The target is an ABC transporter domain-containing protein with the sequence: MEKFSLPVLSVQNLSAQSQAGWRAVSDISFDVGMGECIAIIGPNGSGKSSLLKAITRQFSIIAGKVELSGIDICQLSRQEMAQWISIVAQHEYVDPRLTVGEYVWLGRTPHACYFSQQEHENVVNQSLTDVGLYHKKEHHFGDLSGGEQQRANIARAFAQKARIILLDEPTNHLDPLARIELLNLVKAKGVTAIAVLHDLSLVSEFADKVLLLQNQKMVAYSCPEGVLNDRFISPTFGLRVIPFQHPRANSIIHHFEALGSNCYDQPRGGVV

The binder is a 112-residue nanobody, numbered sequentially rather than by an antibody scheme, and it starts as: EVQLVESGGGLVQAGGSLRLSCVASGIDLGRYITAWYRQPPGNERDWVATITPKGTEYADSVKGRFTVSRDNAKNTLYLQMNSLEPEDTATYYCWDYLWDIWGQGTLVTVSS

Folding the sequences together gives this model.
Amino acid sequence: MEKFSLPVLSVQNLSAQSQAGWRAVSDISFDVGMGECIAIIGPNGSGKSSLLKAITRQFSIIAGKVELSGIDICQLSRQEMAQWISIVAQHEYVDPRLTVGEYVWLGRTPHACYFSQQEHENVVNQSLTDVGLYHKKEHHFGDLSGGEQQRANIARAFAQKARIILLDEPTNHLDPLARIELLNLVKAKGVTAIAVLHDLSLVSEFADKVLLLQNQKMVAYSCPEGVLNDRFISPTFGLRVIPFQHPRANSIIHHFEALGSNCYDQPRGGVV
Amino acid sequence: EVQLVESGGGLVQAGGSLRLSCVASGIDLGRYITAWYRQPPGNERDWVATITPKGTEYADSVKGRFTVSRDNAKNTLYLQMNSLEPEDTATYYCWDYLWDIWGQGTLVTVSS
Repeated sequence: MEKFSLPVLSVQNLSAQSQAGWRAVSDISFDVGMGECIAIIGPNGSGKSSLLKAITRQFSIIAGKVELSGIDICQLSRQEMAQWISIVAQHEYVDPRLTVGEYVWLGRTPHACYFSQQEHENVVNQSLTDVGLYHKKEHHFGDLSGGEQQRANIARAFAQKARIILLDEPTNHLDPLARIELLNLVKAKGVTAIAVLHDLSLVSEFADKVLLLQNQKMVAYSCPEGVLNDRFISPTFGLRVIPFQHPRANSIIHHFEALGSNCYDQPRGGVV
Repeated sequence: EVQLVESGGGLVQAGGSLRLSCVASGIDLGRYITAWYRQPPGNERDWVATITPKGTEYADSVKGRFTVSRDNAKNTLYLQMNSLEPEDTATYYCWDYLWDIWGQGTLVTVSS
């Protein structure tokens, strides 16, 4: 069936500065479609979190624009922005004495006057169910494991029912399984998502498109195979990228190895 | 409370015209994406037309016959349906993208 074609997010020649006045991102352009999962990657200091701050207007836009389904974000109030975008920040203080249910309920704040109390409760319960935490609704947030706390953060973002979820390094400090499970929860929701990812091994399974940043500028924006290659990754990260056919699935996995301090030829099938 | 209410449906002969209305309360339609969908009897909901800040879009099956418009002063979305055919028979729904809310629907029946 035919569907309208407008992207959910359109970033057009965006330059932004921090509140301290330094240039945070320069001339960034990309579009995000409904239900797409985007990974933002790049070296530390390349502008990844700064880009999220520009999109949420925490940083000032000094050139270009950002549109949410054709609406310039500079025309939106803070309450309207909260209806479009939810964010799971890299570092958030949460009062550990809040119950999990109380914490997730904070996601309903942008909608408090627009829906019934029963509707809000239904959304909170569903969001907890979606992340597998409904059985801990009455537990204190501080009693959760780190992985469970991050699932509660995702549930709060789901409860907001925004059109886009931004995730700033959501897998930090999680064990390998917890990282995979967290990103799978987000992808299974079918929501439009943009995640800043540090661990390159997580990118291909999560992302429909990958945005590579360096020196506060866009280097590449394409499908995972179009970005996770020696053309873009080697100059940016100092890594060689070796694609493999997954032995048990119809997919490509990407192995990363150091460009050796040894000046010889490429290593033959090995990591040094 | 955020709400969408459709009206203007009814019985019409083939070749005739109807104008559907969708009145919004609790939100301002003039700033957002709203759309018309229809659900034929026994079938799934089909996209019909969309109005955005940047223009309008139509499904191929209704292009040239249907026109979507918006009256911002009345906070109302319209669907003008001309040259109606029996296959246009459906319950017509108004939908707002940002809030992901639907109206209750208005039934259009096109007799041959």

The site spans loops and helices. The nanobody's CDR2 lies along the target's N-terminal stretch, around Phe4 and Leu6, and reaches Glu67 on a strand. CDR1 meets the target's Ile71, Gln75 and Glu80, while CDR3 rests against its helical Gln83, Trp84 and Tyr114 and the neighbouring His111 and Phe115. All structures and binding effects here are computed, not measured, and may be mistaken. Each variant is built on and compared with the template, the best design up to that point.

R31W brings a large predicted loss. In the template, Arg31 of CDR1 forms a salt bridge with the target's Glu80 and a hydrogen bond to the backbone of its Gln75. Tryptophan is bulky and uncharged, so it cannot reproduce the ion pair. The variant has no reliable modelled pose, and the starting design remains the template.

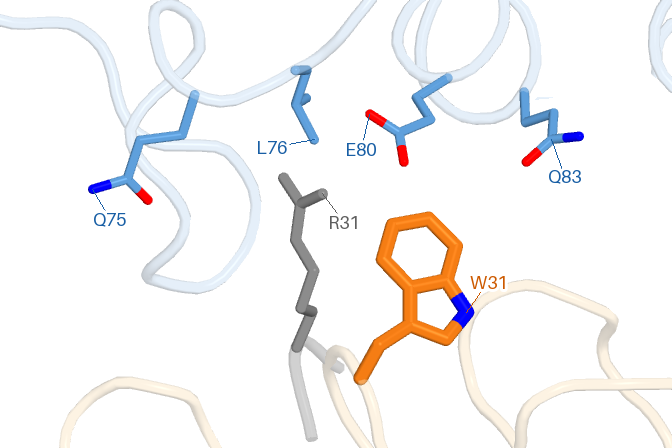
R31W near the target's Gln75, Leu76, Glu80 and Gln83, with the old side chain in gray, the new one in orange and target residues in blue. These views use one predicted model apiece and draw its polar contacts as dashes; only those that persist from model to model count as bonds in the text.

R31M also ranks far worse and is set aside. Methionine is long and flexible like arginine, but lacks its charge and hydrogen-bond donors, and again the binder cannot be placed with confidence. This suggests that the charged tip matters more here than length alone.

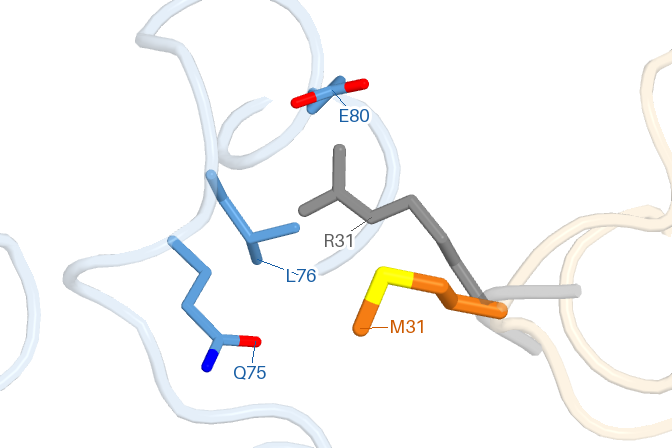
R31M beside the target's Gln75, Leu76 and Glu80.

W95L/L98I is predicted to weaken binding. In the template's CDR3, Trp95 packs against the target's Phe4, and Leu98 against its Gln83 and Trp84. One swap removes a broad aromatic face and the other moves a branch closer to the backbone. Either could loosen the fit, but the pose is uncertain and their effects cannot be separated. Neither is kept.

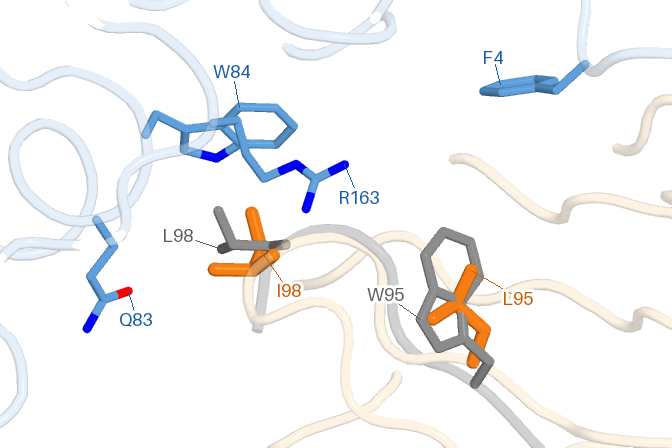
W95L/L98I with the target's Phe4, Gln83, Trp84 and Arg163.

With T52N, the predicted effect is positive. The new asparagine in CDR2 touches the target's Leu6, as threonine did, and the binder's Lys54 now packs against Leu6 too. Asparagine gains no hydrogen bond to the target, so the benefit may come from a small adjustment of the loop. This variant becomes the template.

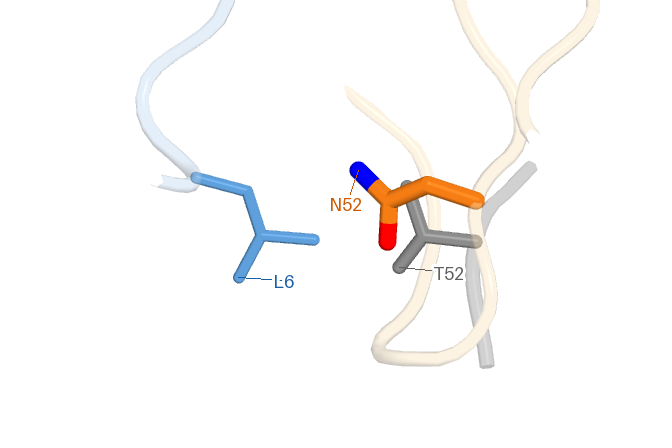
T52N next to the target's Leu6.

W99F gives a predicted gain and is carried forward. Phenylalanine at this CDR3 position keeps the tryptophan's partners on the target: Gln83, His111, Tyr114 and Phe115. The binder's Ile27 also comes into contact with Tyr114. The smaller ring seems sufficient for this largely aromatic patch, and may let its neighbours sit closer.

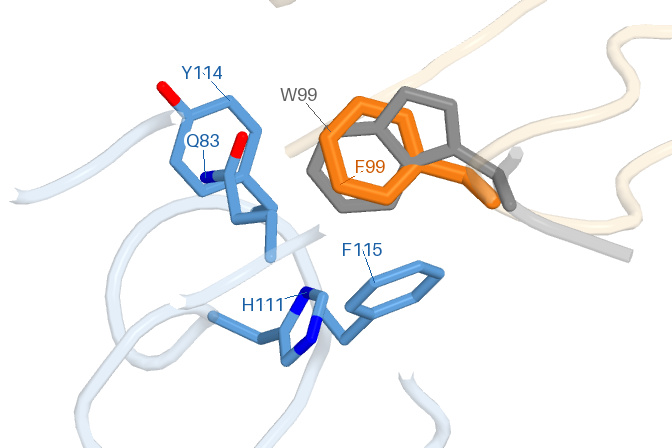
W99F among the target's Gln83, His111, Tyr114 and Phe115.

The modelled interface deteriorates sharply with K54L. Lys54 of CDR2 packs against the target's Leu6 and Gly70 and forms a salt bridge with its Glu67, although it also lies near the positive Lys65. Leucine retains only the Gly70 contact. Relief from the like charge, and new packing of the binder's Trp47 on the target's Glu2 and Phe4, apparently cannot make up for what is lost. The template keeps its lysine.

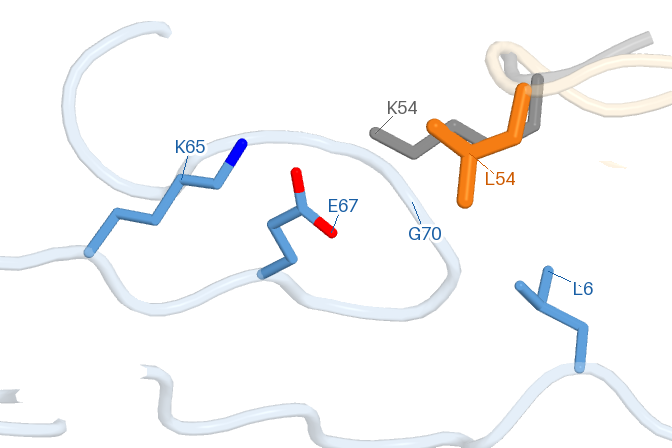
K54L with the target's Leu6, Lys65, Glu67 and Gly70.

D28N leaves predicted binding essentially unchanged. Neither aspartate nor asparagine at this CDR1 position makes a lasting contact with the target, which probably explains why removing the charge matters so little. The swap is not adopted.

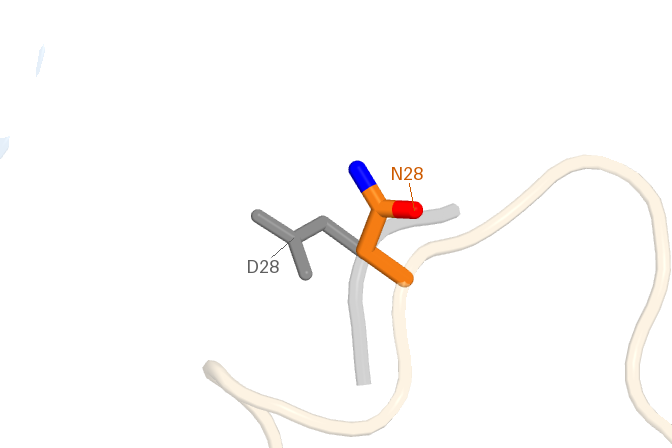
D28N, with no target residue near enough to be drawn.

For I101D, the predicted effect is strongly negative. Ile101 of CDR3 packs against the target's Phe115. Aspartate offers little nonpolar surface and is costly to shield from water, so it is probably a poor partner for that ring. No dependable pose emerges, and isoleucine stays.

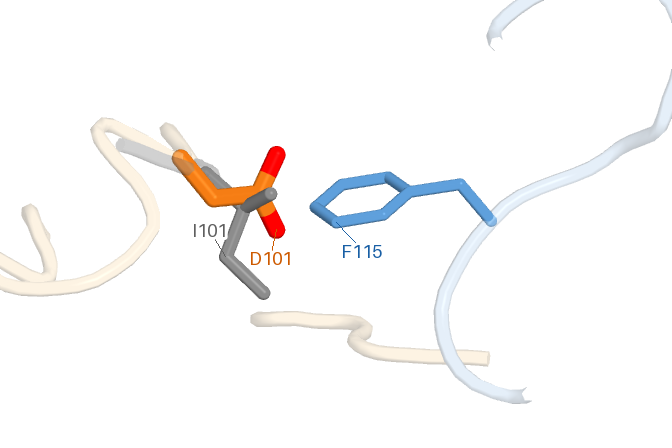
I101D beside the target's Phe115.

K54F/F99Y ranks far below the template and is dropped. The first swap removes the charge that pairs with the target's Glu67, and the second adds a hydroxyl to the ring lying against its His111, Tyr114 and Phe115. The model cannot settle on a pose. Given the result for K54L, losing the lysine is a plausible cause, but the tyrosine's own effect is unknown.

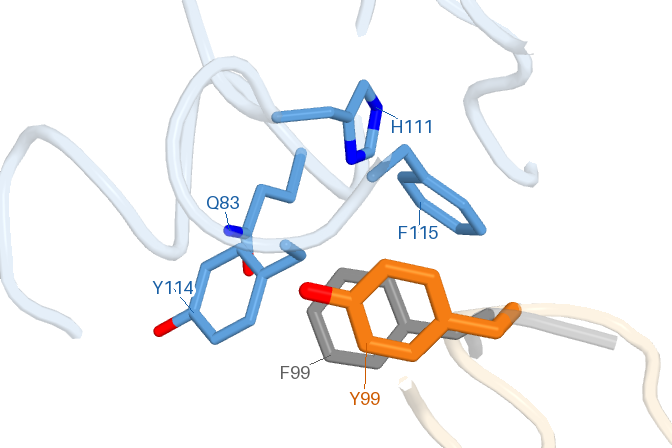
The F99Y swap of this variant, with the target's Gln83, His111, Tyr114 and Phe115.

I33K/Y97W produces a large predicted loss. In the template, Ile33 of CDR1 packs against the target's Phe4 and Ser69, and Tyr97 of CDR3 against its Phe4, Trp84 and Arg163. Lysine brings a charge to a mostly nonpolar contact, while tryptophan demands more room than tyrosine. With no trustworthy pose, either or both could be responsible, and the template stands.

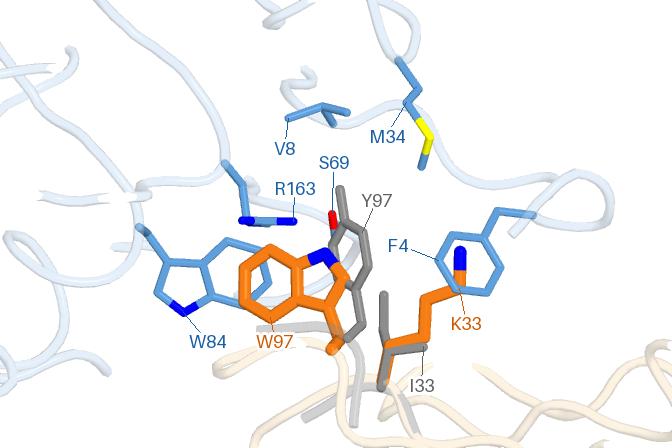
I33K/Y97W laid onto the template's pose, with the target's Phe4, Val8, Met34, Ser69, Trp84 and Arg163.

L98I, this time alone, ranks worse. Isoleucine keeps the contact with the target's Trp84 but trades Gln83 for Arg163. The binder's Tyr32 gains a hydrogen bond to Gln83, yet in CDR2 Asn52 and Lys54 lose the target's Leu6, and Pro53 loses its Gly70. Moving a single branch appears to shift the binder enough to disturb another loop. Leucine is retained, and this swap may also have contributed to the predicted loss with W95L/L98I.

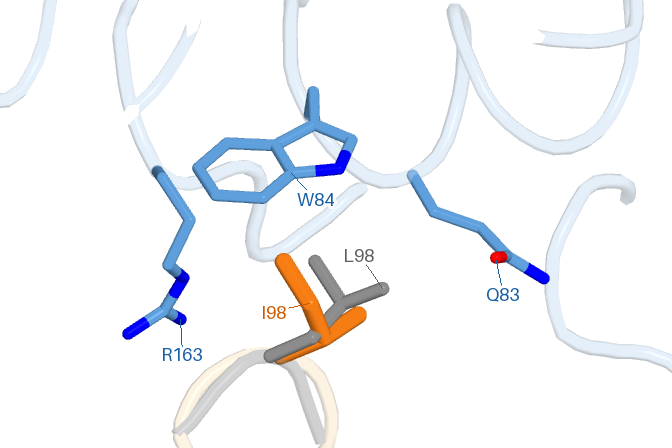
L98I with the target's Gln83, Trp84 and Arg163.

Y32R/I33M is predicted to strengthen binding and becomes the template. In CDR1, Tyr32 packed against the target's Ile71 and hydrogen-bonded to its Glu80, whereas Arg32 has no persistent partner. Met33 keeps the contacts with the target's Phe4 and Ser69 and extends to Leu6. Elsewhere, the binder's Trp47 gains packing on the target's Glu2 and Phe4, and its Glu57 gains a hydrogen bond to the backbone of Leu6. Against this, the binder's Arg31 loses its bond to the Gln75 backbone, and Tyr97 leaves Phe4. Methionine's longer reach is an appealing explanation, but neither swap is tested alone, so the credit belongs to the pair.

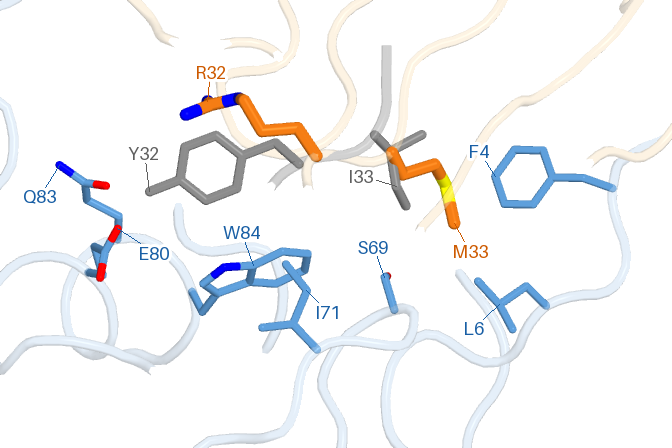
Y32R/I33M with the target's Phe4, Leu6, Ser69, Ile71, Glu80, Gln83 and Trp84.

T34M ranks about level with the template and is not kept. This CDR1 position has no stable contact with the target before or after. The binder's Glu1 picks up the target's Ser116, and its Thr50 picks up Phe4, but these additions bring no clear predicted benefit.

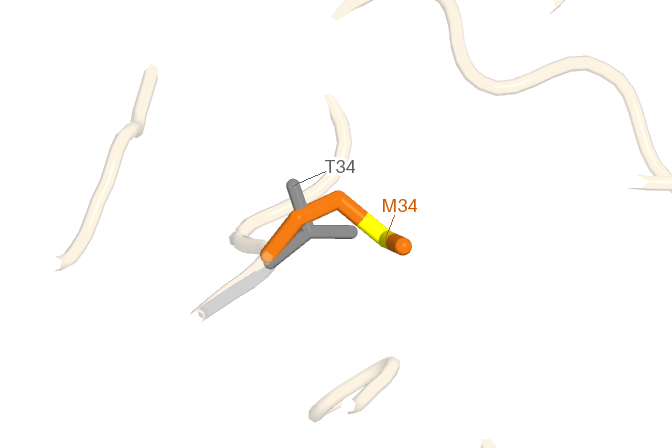
T34M, with no target residue close enough to be shown.

R31F is a predicted loss, so arginine stays. The binder's Arg31, which in this template hydrogen-bonds to the target's Gln75 and pairs with its Glu80, gives way to a ring that only grazes Ile71. The contacts with the target's Ser116 and Phe4 seen with T34M reappear, but the binder's Val2 loses Phe115, and its Glu57 loses Phe4 and the bond to the Leu6 backbone. As with tryptophan and methionine, the missing polar interactions are the likely cause.

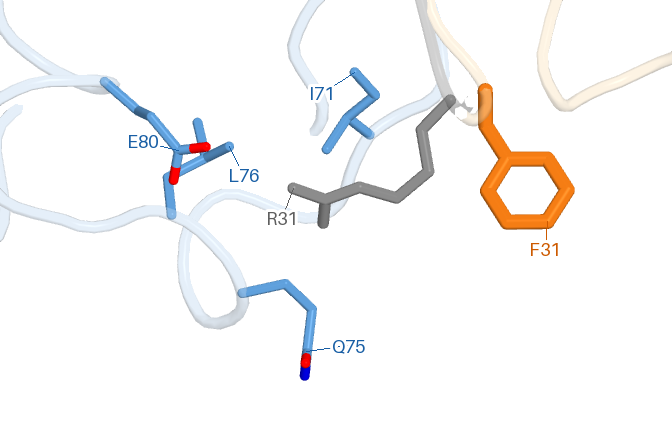
R31F with the target's Ile71, Gln75, Leu76 and Glu80.

The best design carries Y32R/I33M/T52N/W99F, ranks far better than the start and has a confidently modelled interface. Its sequence is: EVQLVESGGGLVQAGGSLRLSCVASGIDLGRRMTAWYRQPPGNERDWVATINPKGTEYADSVKGRFTVSRDNAKNTLYLQMNSLEPEDTATYYCWDYLFDIWGQGTLVTVSS

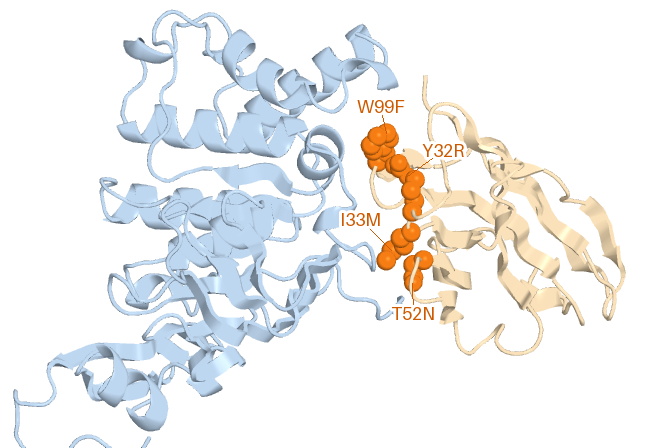
The final complex, with the target in pale blue, the binder in pale orange and the side chains that differ from the start as orange spheres.

For this target, the predictions favor a binder that combines positive charges facing acidic residues with closely fitted nonpolar packing. Arg31 should meet the target's Glu80 and Gln75, and Lys54 its Glu67. Around the target's Phe4 and Leu6, the favored arrangement has Met33 (introduced together with Arg32), Asn52, Trp47 and Trp95, with the binder's Glu57 hydrogen-bonding to the target's backbone. In CDR3, Tyr97 and Leu98 cover the target's Trp84, and leucine is preferred to isoleucine at 98. The patch around the target's Tyr114 and Phe115 favors phenylalanine over tryptophan at binder position 99, with nonpolar Ile101 alongside.

The changes to avoid are hydrophobic replacements for Arg31 or Lys54, a negative charge at 101 and, less certainly, the pair of lysine at 33 and tryptophan at 97. The swaps tried at binder positions 28 and 34, which lack direct contacts, offer little predicted advantage.